A lone phenylalanine is the only aromatic residue at this helical site, which otherwise mixes arginines, glutamates and glutamines with small and branched nonpolar side chains. The target is a DUF465 domain-containing protein from Mesorhizobium, and the design was a 92-residue minibinder. Nothing was measured experimentally: all structures and binding effects were computed.

Target sequence: MQMARIRPIDPPPLLVWSELAAIDRLQGQREELIRRIKLLPPRSFRRVELEARLRLVTAQQLELQASIRDRR

Starting binder: SIFTFMVIVSILEVIAFILKALKSPNLTPEERERLKALIDKLQEVLDMFDEIEDKPPGEVSEEELERFKKAFAELMRMMRELEKKIEESAAQ

Here is the predicted structure of the unmutated complex.
Amino acid sequence: MQMARIRPIDPPPLLVWSELAAIDRLQGQREELIRRIKLLPPRSFRRVELEARLRLVTAQQLELQASIRDRR
Amino acid sequence: SIFTFMVIVSILEVIAFILKALKSPNLTPEERERLKALIDKLQEVLDMFDEIEDKPPGEVSEEELERFKKAFAELMRMMRELEKKIEESAAQ
Repeated sequence: MQMARIRPIDPPPLLVWSELAAIDRLQGQREELIRRIKLLPPRSFRRVELEARLRLVTAQQLELQASIRDRR
Repeated sequence: SIFTFMVIVSILEVIAFILKALKSPNLTPEERERLKALIDKLQEVLDMFDEIEDKPPGEVSEEELERFKKAFAELMRMMRELEKKIEESAAQ
């Protein structure tokens, strides 16, 4: 089982402002979604929808991390 | 509703494809760019879906529903084309 955590990217001076904003936004979205999902019944359509959204945010985090890595 | 369920199932299929593709070490730069575009399109479609689901049934205009159907169809087209391209590359 893998913890869905984004590692910090070395060093900040190599990041552009749009990447810094995207990192912060995605982290906040992820934390909010996890909190909301915990409050919902396991089989509600709303929880399934939020879980789908959380997976989308996870995909966005992985893509951003890969893009930053490939820019080096 | 049946419509909501079918849309969510399709969206989950696109997400599963994206996550699998992101784990692949062998994507070409073009495939990676298309994958990024697919992720962006999925965000657009989910946002449109949320707006539609937030409205009472009679308040979704035909124009709004048509825009969603077009975006959803484009999302599925983009996924299928990228899937085919990746499969062709893997078959080399």

At the start, binder helix 1 laid nonpolar side chains along the target from F45 to E63, while helix 2 added further packing, hydrogen bonds and salt bridges. Each round mutated the best binder so far, called the parent.

## Round 1: L12→E

Variant L12→E was predicted to lower affinity. In helix 1, L12 had packed against target A52, whereas the variant could not be placed reliably. A carboxylate was probably a poor partner for alanine's methyl group. The parent was kept.

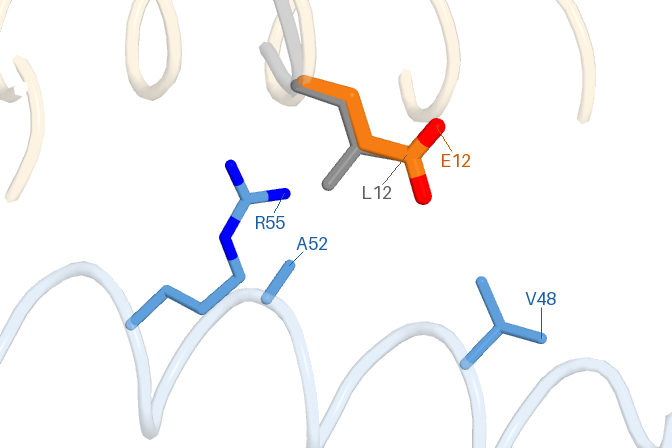
L12→E near target V48, A52 and R55, with the old side chain gray, the new one orange and target residues blue. Dashes in these pictures mark polar contacts in a single prediction; a bond that most other predictions lack is treated as absent in the text.

## Round 2: D50→N

Under D50→N, the modelled interface became much weaker. D50, in helix 2, had formed a salt bridge with target R53 despite lying near the like-charged target E49. The variant had no dependable pose and was dropped. Asparagine keeps aspartate's size without its charge, so the attraction apparently outweighed the repulsion.

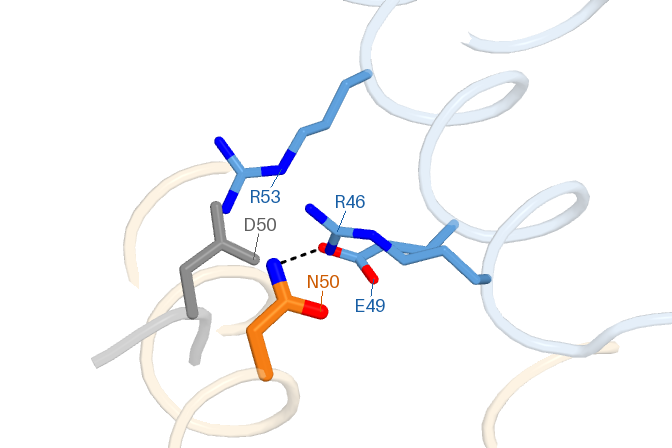
D50→N near target R46, E49 and R53.

## Round 3: I15→S

The computed effect of I15→S on binding was detrimental. I15, in helix 1, had rested against target A52 and R55; with serine, the binding mode was uncertain. The small polar side chain presumably could not supply the same nonpolar packing, and isoleucine stayed.

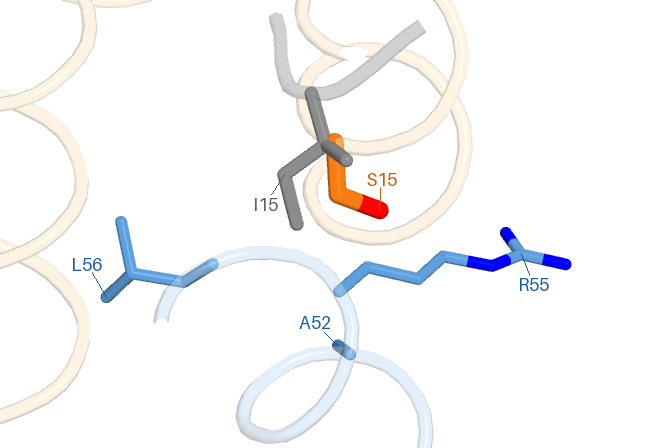
I15→S near target A52, R55 and L56.

## Round 4: F5→M

The binder bearing F5→M performed like the parent in the predictions. Both side chains, early in helix 1, packed against target F45, suggesting that a flexible nonpolar chain could stand in for the ring. Without a gain, the mutation was not retained.

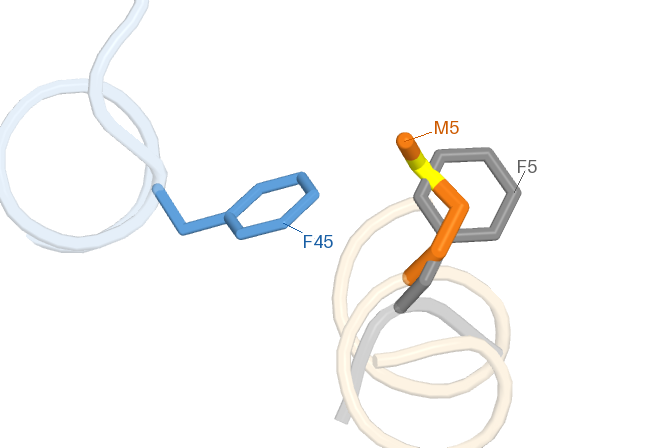
F5→M beside target F45.

## Round 5: S1→T and I39→L

Per the model, S1→T with I39→L probably left recognition of the target intact. The terminal S1 had grazed target F45, and threonine made no lasting contact. In helix 2, L39 reached target A59 and Q60 as well as isoleucine's partner, E63. Binder K36 gained a salt bridge to target E63, while binder L22 lost target L62. These exchanges appeared to balance, and the parent stood.

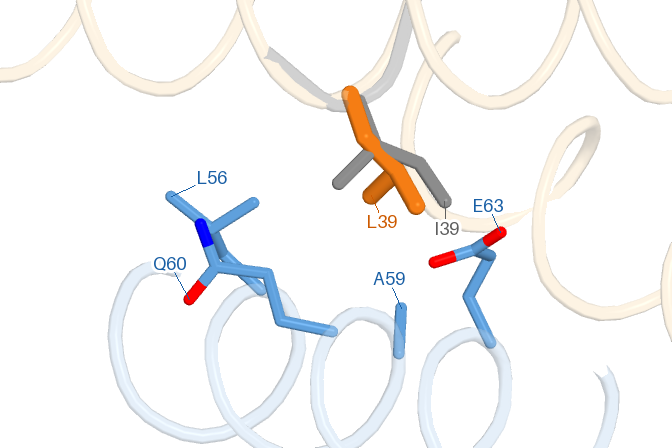
I39→L near target L56, A59, Q60 and E63.

## Round 6: L22→T

Versus the parent, the L22→T variant was predicted to be a much weaker binder. L22, in helix 1, had spanned target A59, L62 and E63. No trustworthy complex emerged with threonine, which is shorter, more polar and less suited to helices. Leucine was kept.

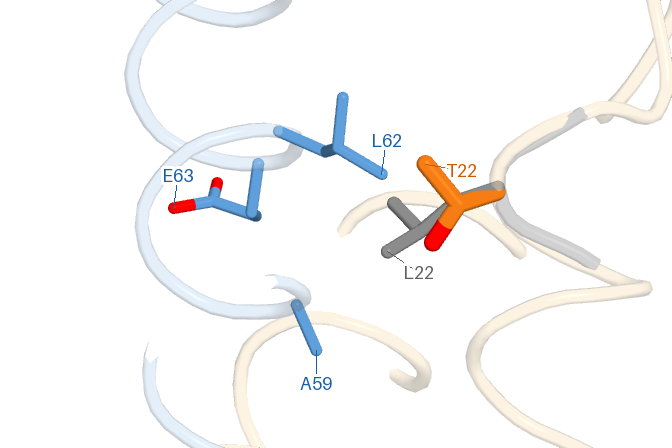
L22→T laid onto the parent's pose, near target A59, L62 and E63.

## Round 7: I15→F and L19→I

The double variant I15→F, L19→I was predicted to lower affinity sharply. In helix 1, I15 had contacted target A52 and R55, and L19 target A59. Both replacements were nonpolar, yet the pose became uncertain, hinting that shape mattered. This round could not separate the two mutations, and both were discarded.

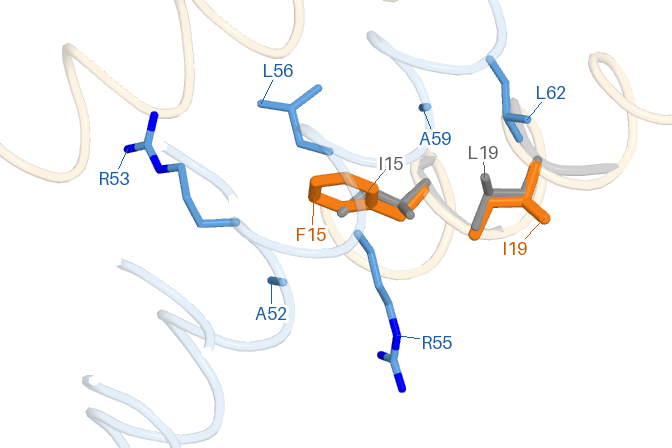
I15→F and L19→I laid onto the parent's pose, near target A52, R55, L56 and A59.

## Round 8: L12→F and L19→V

Under L12→F and L19→V, the modelled interface became neither stronger nor weaker. The binder shifted, with F12 adding target V48 and E49 to its A52 contact, and V19 adding target L56 to A59. Binder I15 traded target R55 for R53 and L56, and binder I18 reached L56, but binder L22 and K36 lost target L62 and E63, respectively. The packing seemed merely redistributed, and the parent remained.

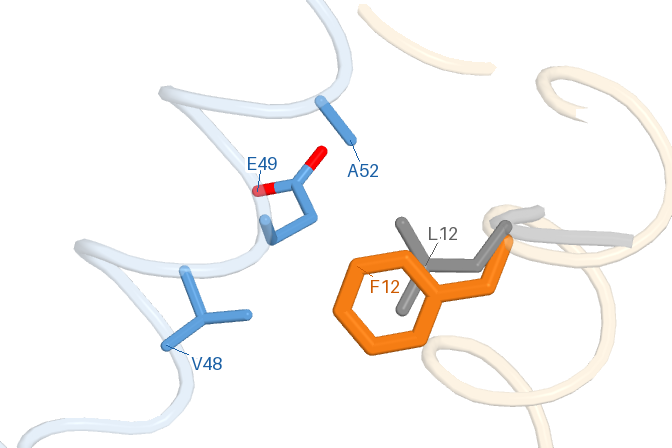
L12→F near target V48, E49 and A52, with the parent laid onto the new pose.

## Round 9: D50→Y

The predicted effect of D50→Y on binding was strongly detrimental. A bulky neutral ring replaced the carboxylate that had paired with target R53, and no reliable placement was found. As with asparagine, lost charge was a likely cause. Aspartate stayed.

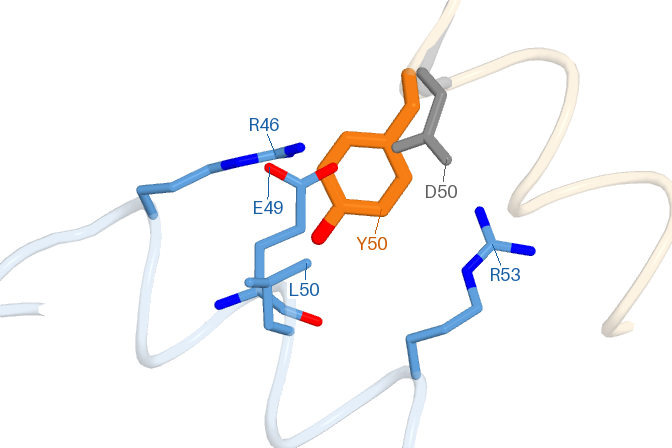
D50→Y laid onto the parent's pose, near target R46, E49 and R53.

## Round 10: K36→Y and D50→E

The binder bearing K36→Y and D50→E underperformed the parent computationally. In helix 2, K36 had lain against target E63 and D50 had bridged to target R53; the variant's contacts could not be established. Glutamate preserved the charge, so its extra length, the replacement of lysine, or both may have been responsible. Neither was kept.

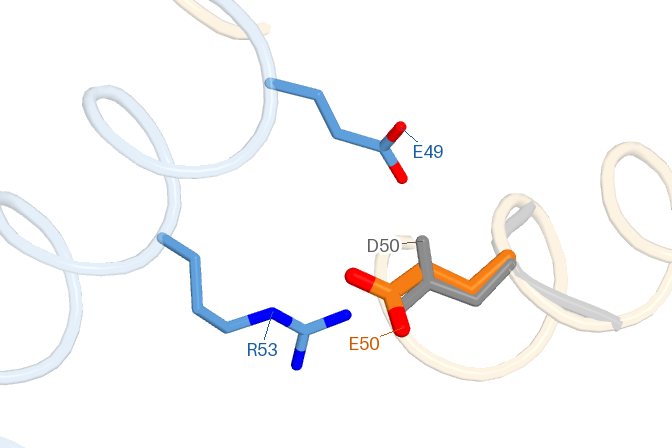
D50→E laid onto the parent's pose, near target E49 and R53.

## Round 11: I39→W and L46→Y

Per the model, I39→W with L46→Y probably impaired recognition severely. In helix 2, I39 had touched target E63, while L46 had packed against target R53 and L56, with a backbone hydrogen bond to R53. Two large rings may have crowded this face, though without a credible pose neither could be singled out. The pair was rejected.

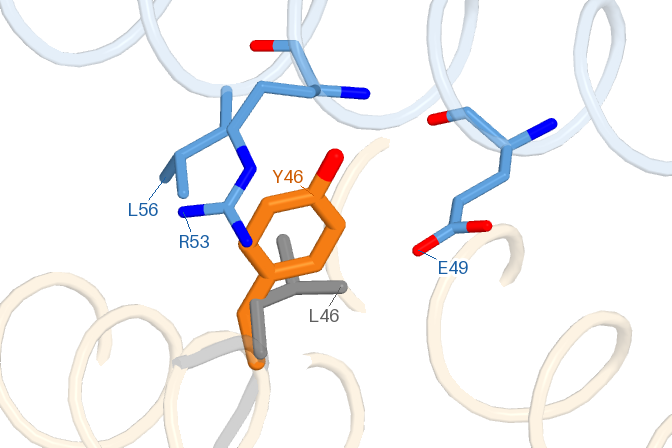
L46→Y laid onto the parent's pose, near target E49, R53 and L56.

## Round 12: S1→Y

Versus the parent, the S1→Y variant was expected to bind about equally well. Serine had only brushed target F45, and tyrosine found no steady partner. The binder nevertheless moved: its I8, L12 and I15 gained target F45, E49 and R53, respectively, while its L12, I15 and L19 lost target A52, R55 and A59. The contacts did not explain the movement, and the parent was retained.

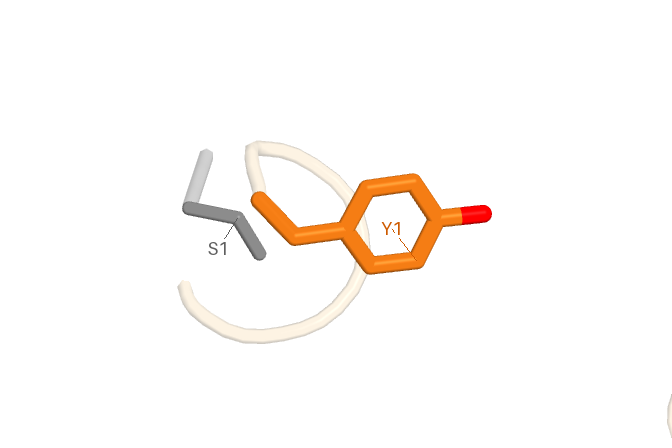
S1→Y with the parent laid onto the new pose and no target residue close enough to draw.

## Round 13: L46→E

Variant L46→E was predicted to enhance affinity greatly. E46 gave up leucine's contact with target L56 and the backbone hydrogen bond, but still packed against target R53 and now formed a salt bridge with it. Helix 1 shifted, its I11, L12 and I15 gaining target E49, V48 and R53, while contacts with target A52, R55 and A59 were lost from L12, I15 and L19. A similar shift had brought no benefit in round 12, pointing to the charge pairing as the likely source of the gain. This variant became the parent.

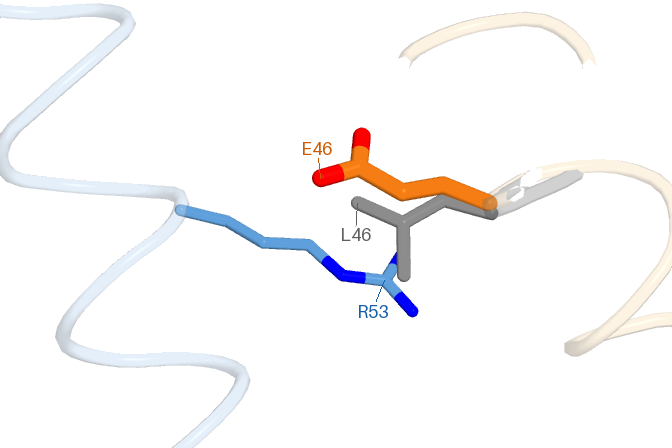
L46→E beside target R53, with the previous parent laid onto the new pose.

## Round 14: K36→E and E46→T

Under K36→E and E46→T, the computed interface became weaker. Binder position 36 made no steady contact with either side chain. T46 still packed against target R53 but lacked the salt bridge, a plausible cause of the decline, although the mutations were not tested separately. The parent was unchanged.

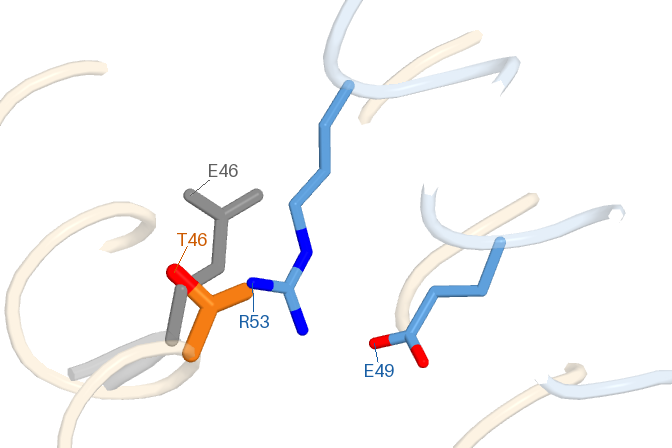
E46→T near target E49 and R53.

## Round 15: L22→M and F49→E

The predicted effect of L22→M with F49→E on binding was favorable. L22 had only skimmed the target in the shifted pose, whereas the longer methionine packed against target A59, Q60 and E63. In helix 2, F49 had leaned on target R46; the new glutamate bridged to both target R46 and R53, despite nearing the target's own E49. Either mutation could have contributed, and both were carried forward.

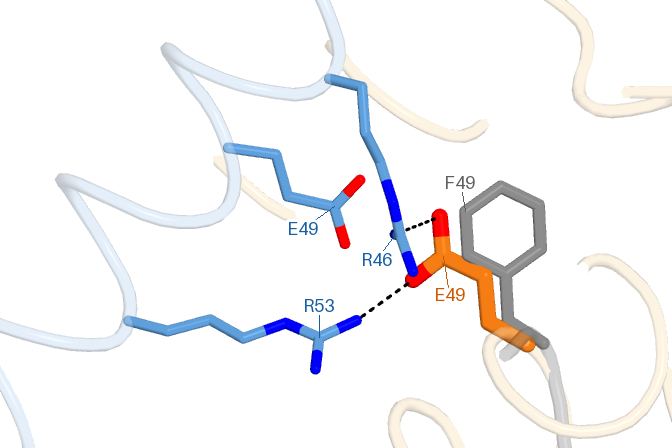
F49→E near target R46, E49 and R53.

## Round 16: I15→F

The binder bearing I15→F fell far short of the parent in the predictions. Phenylalanine touched the same target residues as isoleucine, A52, R53 and L56, but binder I11 lost target E49 and binder I18 lost target L56. The ring may have propped helix 1 away from the surface, which would also fit round 7. Isoleucine was retained.

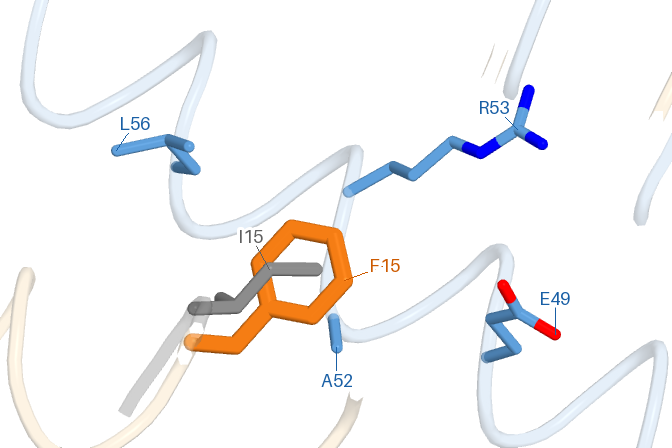
I15→F near target E49, A52, R53 and L56.

## Round 17: L19→Q and M22→Y

Per the model, L19→Q with M22→Y probably impaired recognition greatly. L19 had packed against target R55 and L56, which the polar glutamine hardly reached. Y22 kept target Q60 and E63 but exchanged A59 for L56. Poorer nonpolar packing was a likely cause, though the blame could not be divided. Both were dropped.

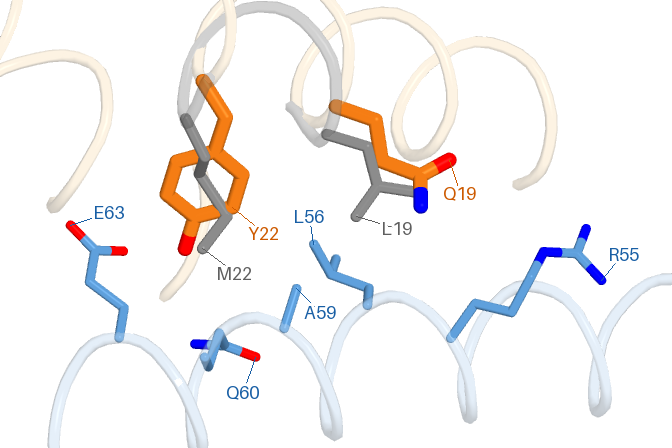
L19→Q and M22→Y near target R55, L56, A59, Q60 and E63.

## Round 18: F5→Y and L12→F

Versus the parent, the F5→Y, L12→F variant was predicted to be the weaker binder. Y5 still packed against target F45, and F12 added target A52 to leucine's contact with V48. These contacts did not account for the decline, and neither mutation was adopted.

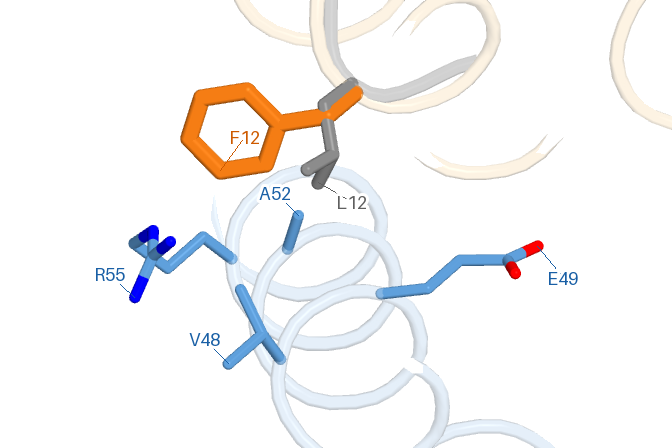
L12→F near target V48, E49, A52 and R55.

## Final design and target preferences

The best design came from round 15 and carried L22→M, L46→E and F49→E. It was predicted to bind far better than the starting binder, with a confidently modelled interface.

Final binder: SIFTFMVIVSILEVIAFILKAMKSPNLTPEERERLKALIDKLQEVEDMEDEIEDKPPGEVSEEELERFKKAFAELMRMMRELEKKIEESAAQ

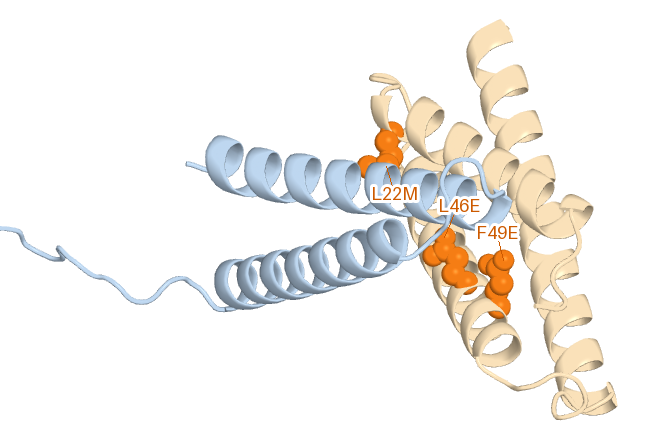
The final complex, with the target pale blue, the binder pale orange and side chains that differ from the start as orange spheres.

The predictions favored an acidic cluster on helix 2 facing the target's arginines. Binder E46, E49 and D50 all paired with target R53, the last two also with R46, and D50 with R36, apparently outweighing the nearby target E49.

On helix 1, they favored a nonpolar stripe: phenylalanine or methionine at position 5 against target F45, L12 against target V48, I15 against target A52, R53 and L56, L19 against target R55 and L56, and M22 reaching target A59, Q60 and E63. Binder I8, I11 and I18 supplied further packing, while position 1 tolerated substitution.

The predictions argued against removing the charge at binder position 50, and probably 46, against short polar or charged residues at positions 12, 15 and 22, and against a bulky ring at position 15.